Q: The target is a RusA family crossover junction endodeoxyribonuclease from Bacillales: MNEIVAASKKHHMQYANMKRTYTRLVALKSRNLPKIDKANFEITWYCKDRRKDKDNIMGGQKFIFDGLVEAGVIKNDGWAQIGDIWHRFSVDKENPRVEIRVEEMEG

The starting nanobody, numbered sequentially along its chain, is: QVQLVESGGGVVQPGRSLRLSCAASGFTIRGYIMGWYRQAPGKQRELVASISSTGKSTNYADSVKGRFTISRDNSKNTMYLQMNSLKPEDTAVYYCATYTLISINGNGALHWGQGTQVTVSS

A model of the two together, with the target as the first chain:
């Protein structure tokens, strides 16, 4: 019982650190962008290979919006700020990455 | 084909002004966030100014705030950087780019031109 609790705590801490790292990287890359009231987002995932399922890859969307909020690019990730979202997938073994197109909407 | 071409660079004395232009072809800049970047020899490329798709919102690096003004004319498919009170530390190659790229393992800008050289010296 104690080993299970200790393993759960260790796994939780590793996940929290990973989440913080990705969120912070997005925020750093988005610093000095102007504030945007509302936008459509196109997220293109360039993967090393095709081994991971797309729905698992798309889970990274949370870190992208959290990072944009942290950088002050959008006020929050609600309906008033987030328009349509597109996910595209490609393979780039030499330069795996995520590219984000932000198409500002006028109100 | 998509192309961004920077122009308006040159050699000027400190305290003088220059106006850079960024002409886009093969796509319309309407709907895109854009920015001006610069790279001095031996230094990393840095964002100098950014402008929203409508031009209503802008952001500037602290080192140029109050001296540089970014603007755009979507009808002419062109972005501008007015550089006043130029200093030797502004010496760099200046690039314009659409800001549609955030890369965890790479640069945050998608389209780079060849740039335009700005040299500020007496």
């Amino acid at each position: 019982m104690n080993e299970i609790v200790a393993a759960s705590k260790k796994h939780h801490m590793q996940y929290a650190n990973m989440k913080r790292t990705y969120t912070r990287l997005v925020a750093l890359k988005s610093r000095n962008l102007p504030k945007i009231d509302k936008a459509n987002f196109e997220i293109t995932w360039y993967c090393k290979d095709r081994r991971k399922d797309k729905d698992n890859i798309m889970g990274g969307q949370k870190f992208i919006f959290d990072g944009l909020v942290e950088a002050g690019v959008i006020k929050n990730d609600g309906w008033a700020q987030i328009g349509d979202i597109w996910h595209r997938f490609s393979v780039d073994k030499e330069n795996p990455r995520v590219e984000i197109r932000v198409e500002e909407m006028e109100g | 084909q998509v192309q961004l071409v920077e122009s308006g660079g040159g050699v000027v004395q400190p305290g003088r002004s220059l106006r850079l232009s960024c002409a886009a072809s093969g796509f319309t800049i309407r709907g895109y966030i854009m920015g001006w970047y610069r790279q001095a020899p031996g230094k990393q490329r840095e964002l100098v100014a950014s402008i929203s798709s409508t031009g209503k919102s802008t952001n500037y690096a602290d080192s140029v705030k109050g001296r540089f003004t970014i603007s755009r004319d979507n009808s002419k498919n062109t972005m501008y950087l007015q550089m006043n009170s130029l200093k030797p530390e502004d010496t760099a190659v200046y690039y314009c780019a659409t800001y549609t790229l955030i890369s965890i393992n790479g640069n945050g800008a998608l389209h780079w031109g060849q740039g335009t050289q700005v040299t500020v010296s007496s």

A: All structures and binding outcomes here come from computational prediction, not measurement.

Q: What happens in round 1, with the binder mutations tyrosine 32 to histidine and leucine 110 to tyrosine?

A: Predicted affinity is about the same, so the starting design remains the template. Binder Tyr32 hydrogen-bonds to target Arg101 and rests against it, while binder Leu110 only grazes the target. Neither replacement makes a lasting contact, which suggests these interactions are dispensable in this pose.

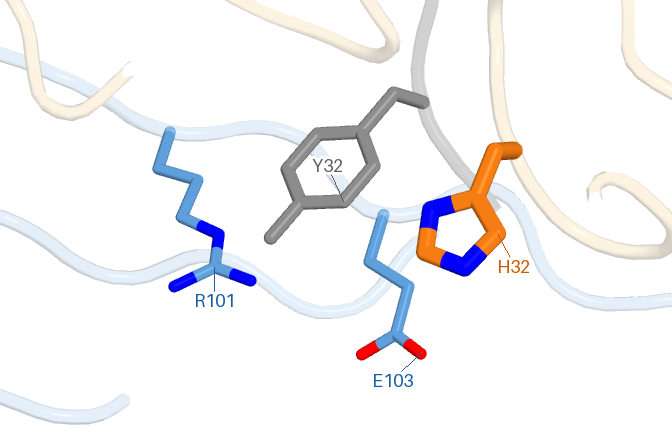
Tyrosine 32 to histidine is shown near target Arg101 and Glu103, with the old side chain gray, the new one orange and target residues blue. The close-ups each come from a single predicted structure, whose polar contacts are dashed; the discussion ignores those that don't recur across predictions.

Q: Round 2 combines threonine 54 to serine, serine 57 to glycine, asparagine 59 to tyrosine and isoleucine 104 to tryptophan. What follows?

A: The variant is predicted to bind about as well, and the template stays. Binder Ile104 touches target Leu25 and Val98, whereas tryptophan covers a broader patch including Tyr22, Val26 and Trp45. Binder Ser54 adds hydrogen bonds to target Glu104. The contacts don't explain why this brings no gain.

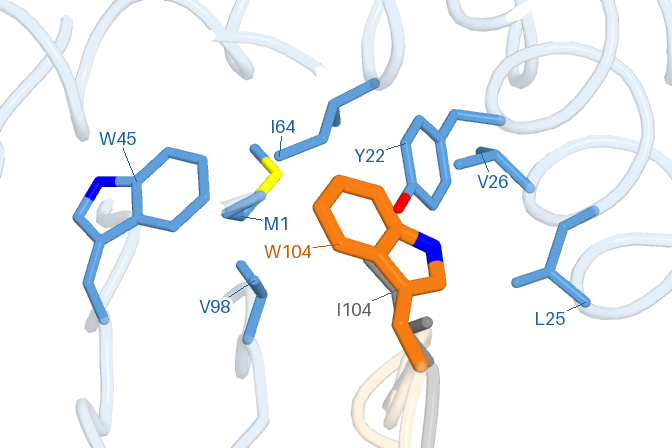
Isoleucine 104 to tryptophan is shown with target Tyr22, Leu25, Val26, Trp45 and Val98.

Q: And round 3: serine 52 to asparagine, isoleucine 102 to tyrosine, serine 103 to aspartate and isoleucine 104 to methionine?

A: These are predicted to weaken binding and are dropped. In the template, binder Ser52 lies against target Pro34, and the two isoleucines meet target Leu25, Lys29, Val98 and Ile100. The variant cannot be placed reliably, so the cause is unclear.

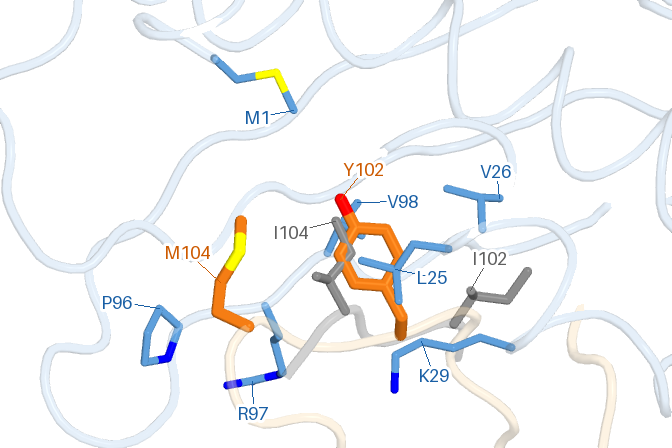
Isoleucine 102 to tyrosine and isoleucine 104 to methionine appear with target Leu25, Val26, Lys29 and Val98.

Q: What about asparagine 107 to glycine in round 4?

A: This design is predicted to bind better and becomes the template. Neither residue holds a target contact, but the pose shifts: binder Gly31 gains a backbone hydrogen bond with target Val102, and binder Ser50 settles against target Leu33. Glycine may let the CDR3 loop bend more favorably.

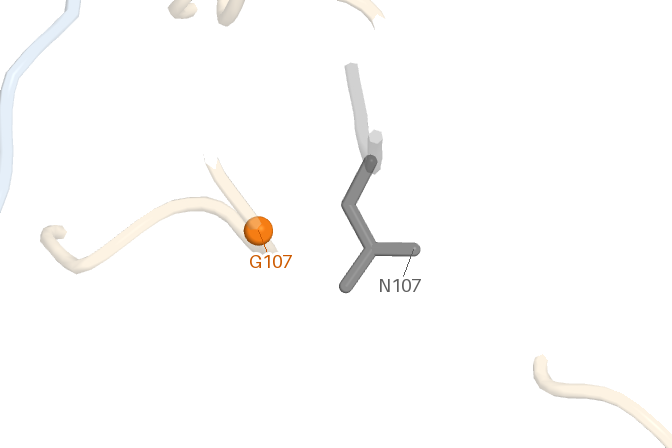
Asparagine 107 to glycine is shown with the old binder laid onto the new pose and no target residue close enough to draw.

Q: How does serine 52 to glycine fare in round 5?

A: Predicted affinity is lower, so serine stays. It rests on target Pro34 and hydrogen-bonds to target Glu104, while glycine only brushes both and the pose moves. The small side chain probably helps seat CDR2.

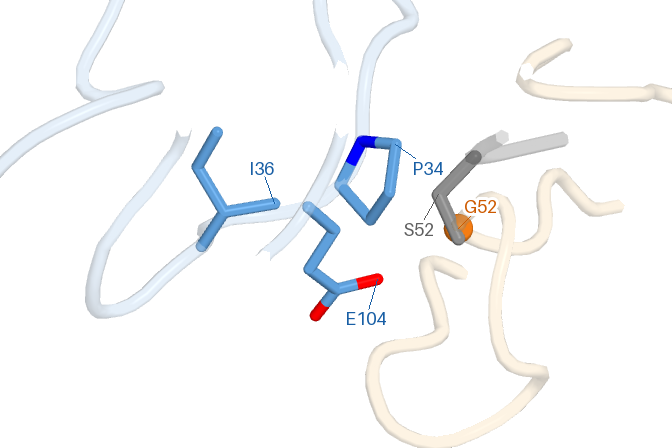
Serine 52 to glycine is shown with target Pro34, Ile36 and Glu104.

Q: Round 6 brings serine 53 to arginine, serine 57 to aspartate, tyrosine 99 to phenylalanine and asparagine 105 to threonine. The result?

A: The set is expected to reduce affinity sharply and is discarded. Binder Ser53 hydrogen-bonds to target Val102 and Glu104, binder Ser57 to target Lys35, and binder Tyr99 to target Ser30. Removing their hydroxyls may matter, but the variant has no dependable pose to inspect.

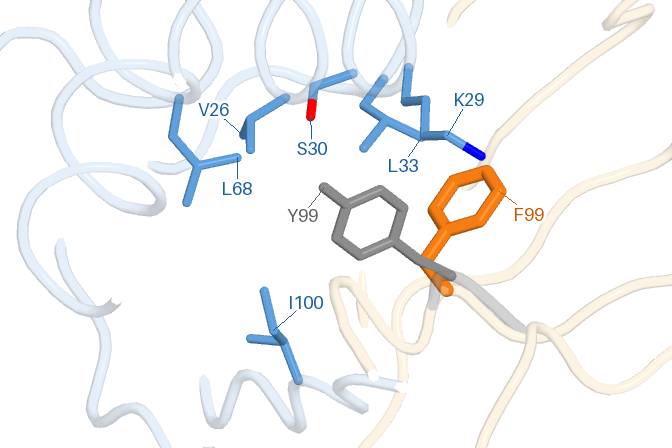
Tyrosine 99 to phenylalanine, laid onto the earlier pose, appears with target Ser30, Leu33 and Ile100.

Q: What does tyrosine 99 to arginine do alone in round 7?

A: The variant is predicted to bind more weakly, so tyrosine stays. Besides bonding to target Ser30, this CDR3 residue lies against target Leu33 and Ile100. Arginine barely reaches Leu33 in a shifted pose, and its charge probably suits that nonpolar patch poorly.

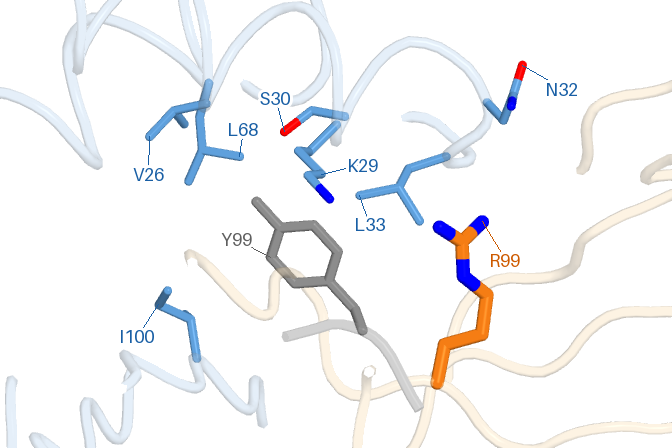
Tyrosine 99 to arginine is shown with target Ser30, Leu33 and Ile100.

Q: Round 8 changes CDR3: threonine 100 to leucine, serine 103 to glycine, isoleucine 104 to tyrosine and leucine 110 to serine. What happens?

A: Together they are predicted to strengthen binding, and all four enter the template. Binder Thr100 touches target Glu99; in the new pose, leucine nestles among target Lys29, Ser30, Leu33 and Ile100, pairing backbones with Ile100. Binder Gly31 and Ile33 now form backbone hydrogen bonds with target Glu104 and Val102, respectively, and binder Ser110 bonds to target Asp92 and Arg97. Better packing and strand pairing plausibly help, though no single mutation can be credited.

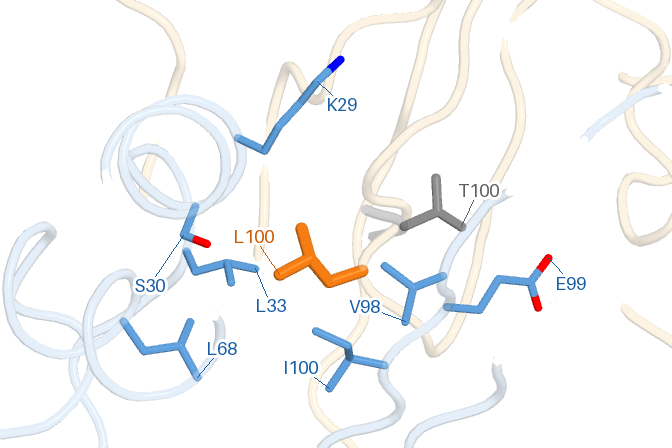
Threonine 100 to leucine is shown with target Lys29, Ser30, Leu33, Glu99 and Ile100.

Q: Round 9 repeats serine 52 to glycine on this template. How does it fare?

A: It is again predicted to bind worse, and serine is kept. Contact with target Pro34 fades, the pose shifts, and binder Gly31 slips from target Glu104 back to Val102. That supports a positioning role for the serine.

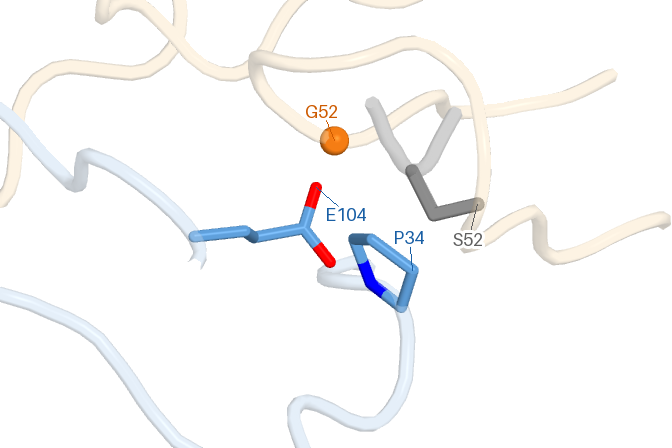
Serine 52 to glycine appears beside target Pro34 and Glu104.

Q: And serine 50 to aspartate in round 10?

A: Predicted affinity is far lower, so the template stands. This CDR2 serine hydrogen-bonds to the backbone of target Asn32 and touches target Leu33. The variant finds no convincing pose, perhaps because aspartate cannot donate that bond and brings charge beside a nonpolar residue.

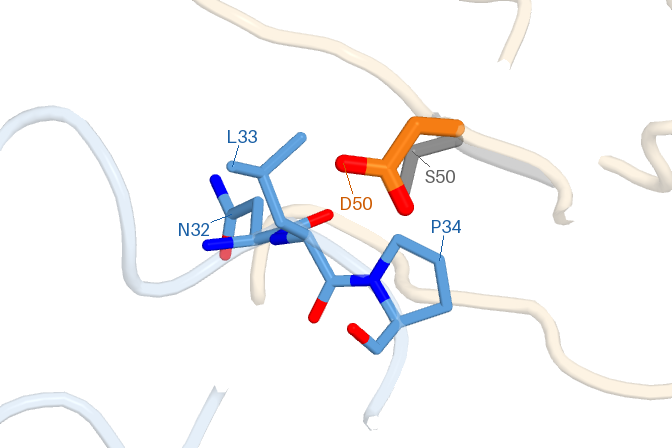
Serine 50 to aspartate, laid onto the earlier pose, appears with target Asn32, Leu33 and Pro34.

Q: Round 11 pairs threonine 28 to serine with threonine 54 to aspartate. What is the effect?

A: The pair is expected to enhance affinity, and both join the template. Binder Thr54 only skims target Glu104, and neither new residue contacts the target steadily. Elsewhere, binder Asn59 gains a hydrogen bond to the backbone of target Arg31 while some packing is lost. The contacts offer no clear explanation.

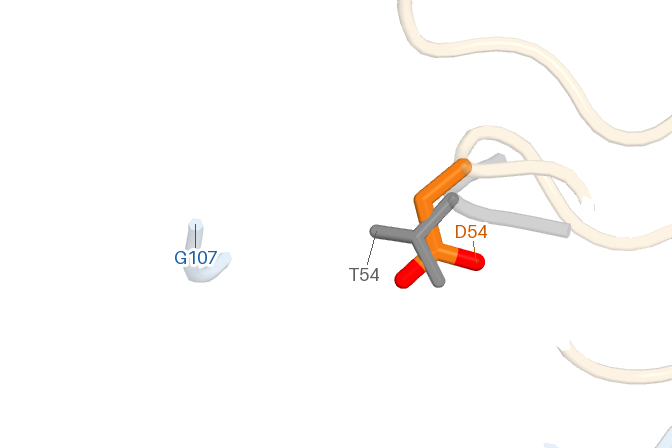
Threonine 54 to aspartate is shown with target Gly107.

Q: What comes of leucine 100 to aspartate in round 12?

A: It is predicted to weaken binding greatly, so leucine stays. Aspartate gives up the site between target Lys29, Ser30, Leu33 and Ile100 and touches target Glu99 instead. The pose shifts and the backbone pairing from round 8 is lost, suggesting that leucine's nonpolar side chain anchors that arrangement.

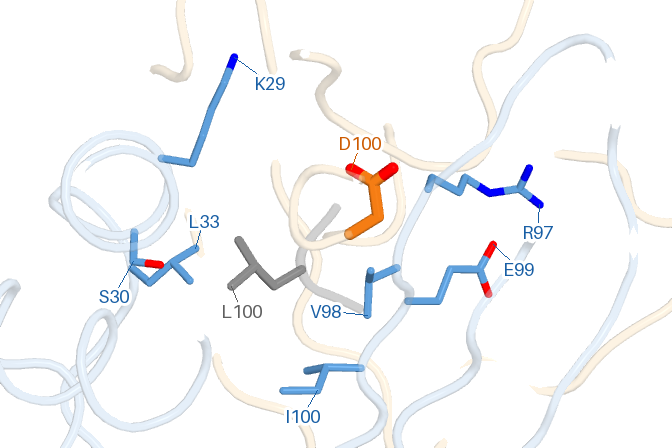
Leucine 100 to aspartate is shown with target Lys29, Ser30, Leu33, Glu99 and Ile100.

Q: And tyrosine 32 to glutamine in round 13?

A: This is expected to reduce affinity and is not kept. The CDR1 tyrosine lies against target Arg101 and Glu103, which glutamine hardly touches. The ring seems to matter more here than in round 1, before it gained the Glu103 contact.

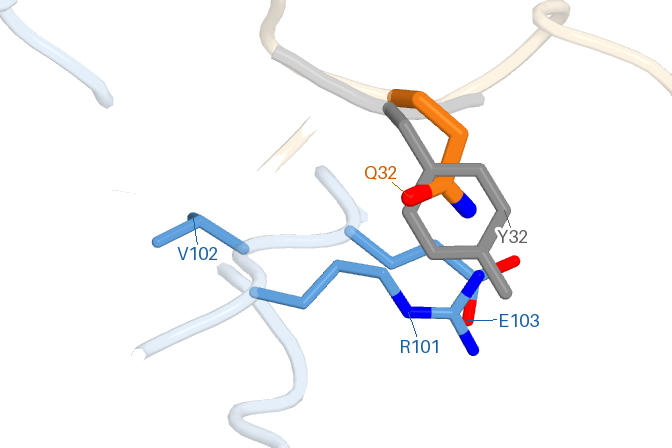
Tyrosine 32 to glutamine appears with target Arg101, Val102 and Glu103.

Q: Round 14 has tyrosine 99 to histidine and isoleucine 102 to tryptophan. How do they do?

A: The variant is predicted to bind much more weakly and is set aside. Histidine loses tyrosine's contact with target Ile100. Tryptophan leaves target Leu25 and reaches Ile64 and Ile100, while binder Leu100 loses target Lys29 and Ser30. The bulky ring may crowd that anchor, though either mutation could be responsible.

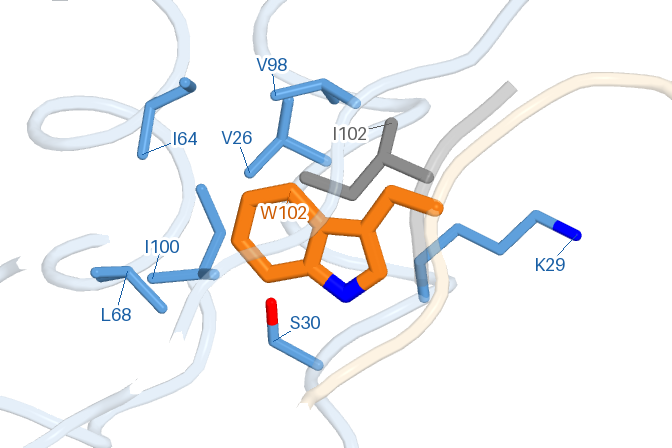
Isoleucine 102 to tryptophan is shown with target Val26, Lys29, Ile64, Val98 and Ile100.

Q: What about round 15, tyrosine 32 to aspartate with isoleucine 102 to phenylalanine?

A: Predicted affinity is much lower, and neither is kept. Binder Asp32 forms a salt bridge with target Arg101 but lacks tyrosine's contact with Glu103. Phenylalanine, like tryptophan, leaves target Leu25 and reaches Ile100, and binder Leu100 again loses target Lys29. The new charge pair apparently cannot offset the disturbed packing.

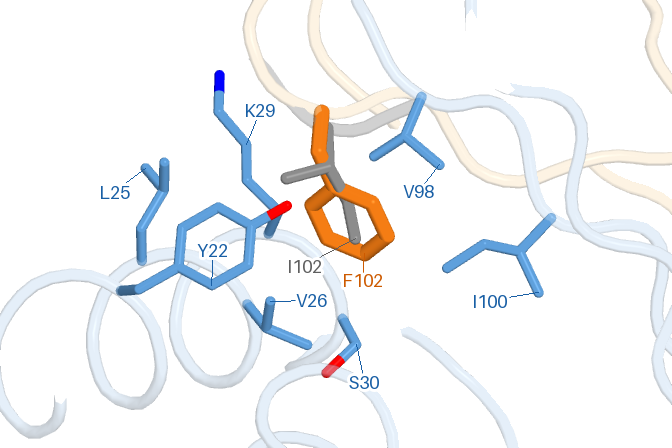
Isoleucine 102 to phenylalanine appears with target Leu25, Val26, Lys29 and Ile100.

Q: Round 16 combines tyrosine 99 to aspartate, leucine 100 to isoleucine, tyrosine 104 to leucine and serine 110 to threonine. The outcome?

A: This design is predicted to bind far worse, leaving the template unchanged. In a shifted pose, binder Asp99 and Thr110 bond to target Arg101, and binder position 104 moves from target Asn95 to Leu25, Val26 and Val98. However, binder Ile100 keeps only target Leu33, and binder Tyr32 loses its packing. Those losses may outweigh the gains.

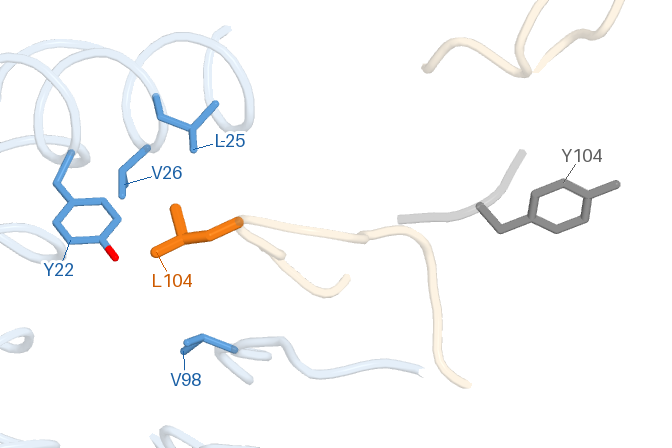
Tyrosine 104 to leucine, with the old binder laid onto the new pose, appears beside target Leu25, Val26 and Val98.

Q: And round 17: isoleucine 33 to glutamate, threonine 98 to tyrosine, isoleucine 102 to methionine and tyrosine 104 to histidine?

A: They are expected to reduce affinity greatly and are dropped. In the template, binder Ile33 sits against target Pro34, Ile36 and Val102, and binder Thr98 hydrogen-bonds to target Arg101. Charge in that nonpolar patch is a plausible problem, but with four mutations and no trustworthy pose, the cause stays open.

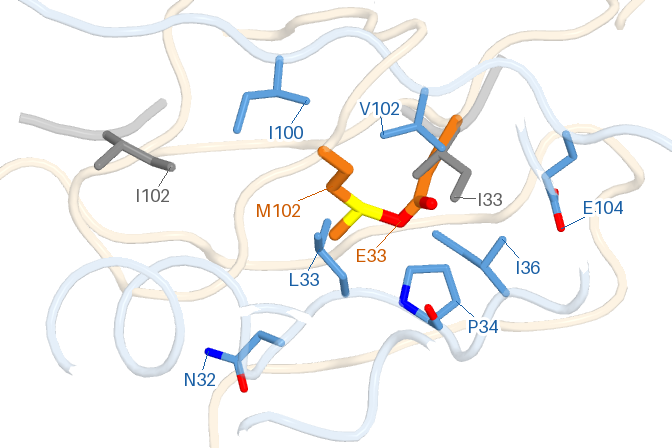
Isoleucine 102 to methionine and isoleucine 33 to glutamate, laid onto the earlier pose, appear with target Pro34, Ile36, Ile100 and Val102.

Q: Which design is best overall?

A: The template from round 11, which also carries the mutations of rounds 4 and 8: QVQLVESGGGVVQPGRSLRLSCAASGFSIRGYIMGWYRQAPGKQRELVASISSDGKSTNYADSVKGRFTISRDNSKNTMYLQMNSLKPEDTAVYYCATYLLIGYNGGGASHWGQGTQVTVSS

It is predicted to bind far more tightly than the start, with moderate confidence in the modelled interface.

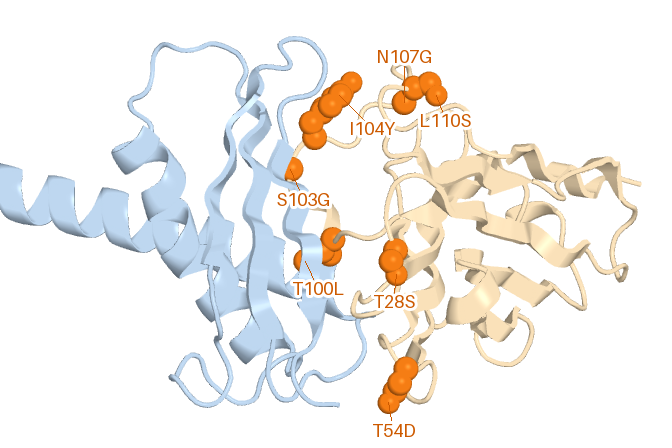
The final complex shows the target in pale blue and the binder in pale orange, with side chains that differ from the start as orange spheres.

Q: What does this target want from a binder?

A: The predictions favor backbone pairing along the target strand from Val98 to Glu104, supplied by binder Gly31, Ile33, Leu100 and Ile102. Aliphatic side chains accompany it: binder Leu100 between the target's helix and strand, Ile102 against target Leu25, Val26 and Lys29, and Ile33 against target Pro34 and Ile36. They also favor tyrosines at binder positions 32 and 99, and small hydroxyl-bearing residues at 50, 52 and probably 53, facing the target's Asn32 to Pro34 loop and Glu104.

They disfavor aspartate at binder positions 50 and 100, arginine at 99, glutamine at 32 and glycine at 52. Aromatic rings at 102, and trading a tyrosine for a salt bridge, also look unfavorable, though both appear only alongside other mutations.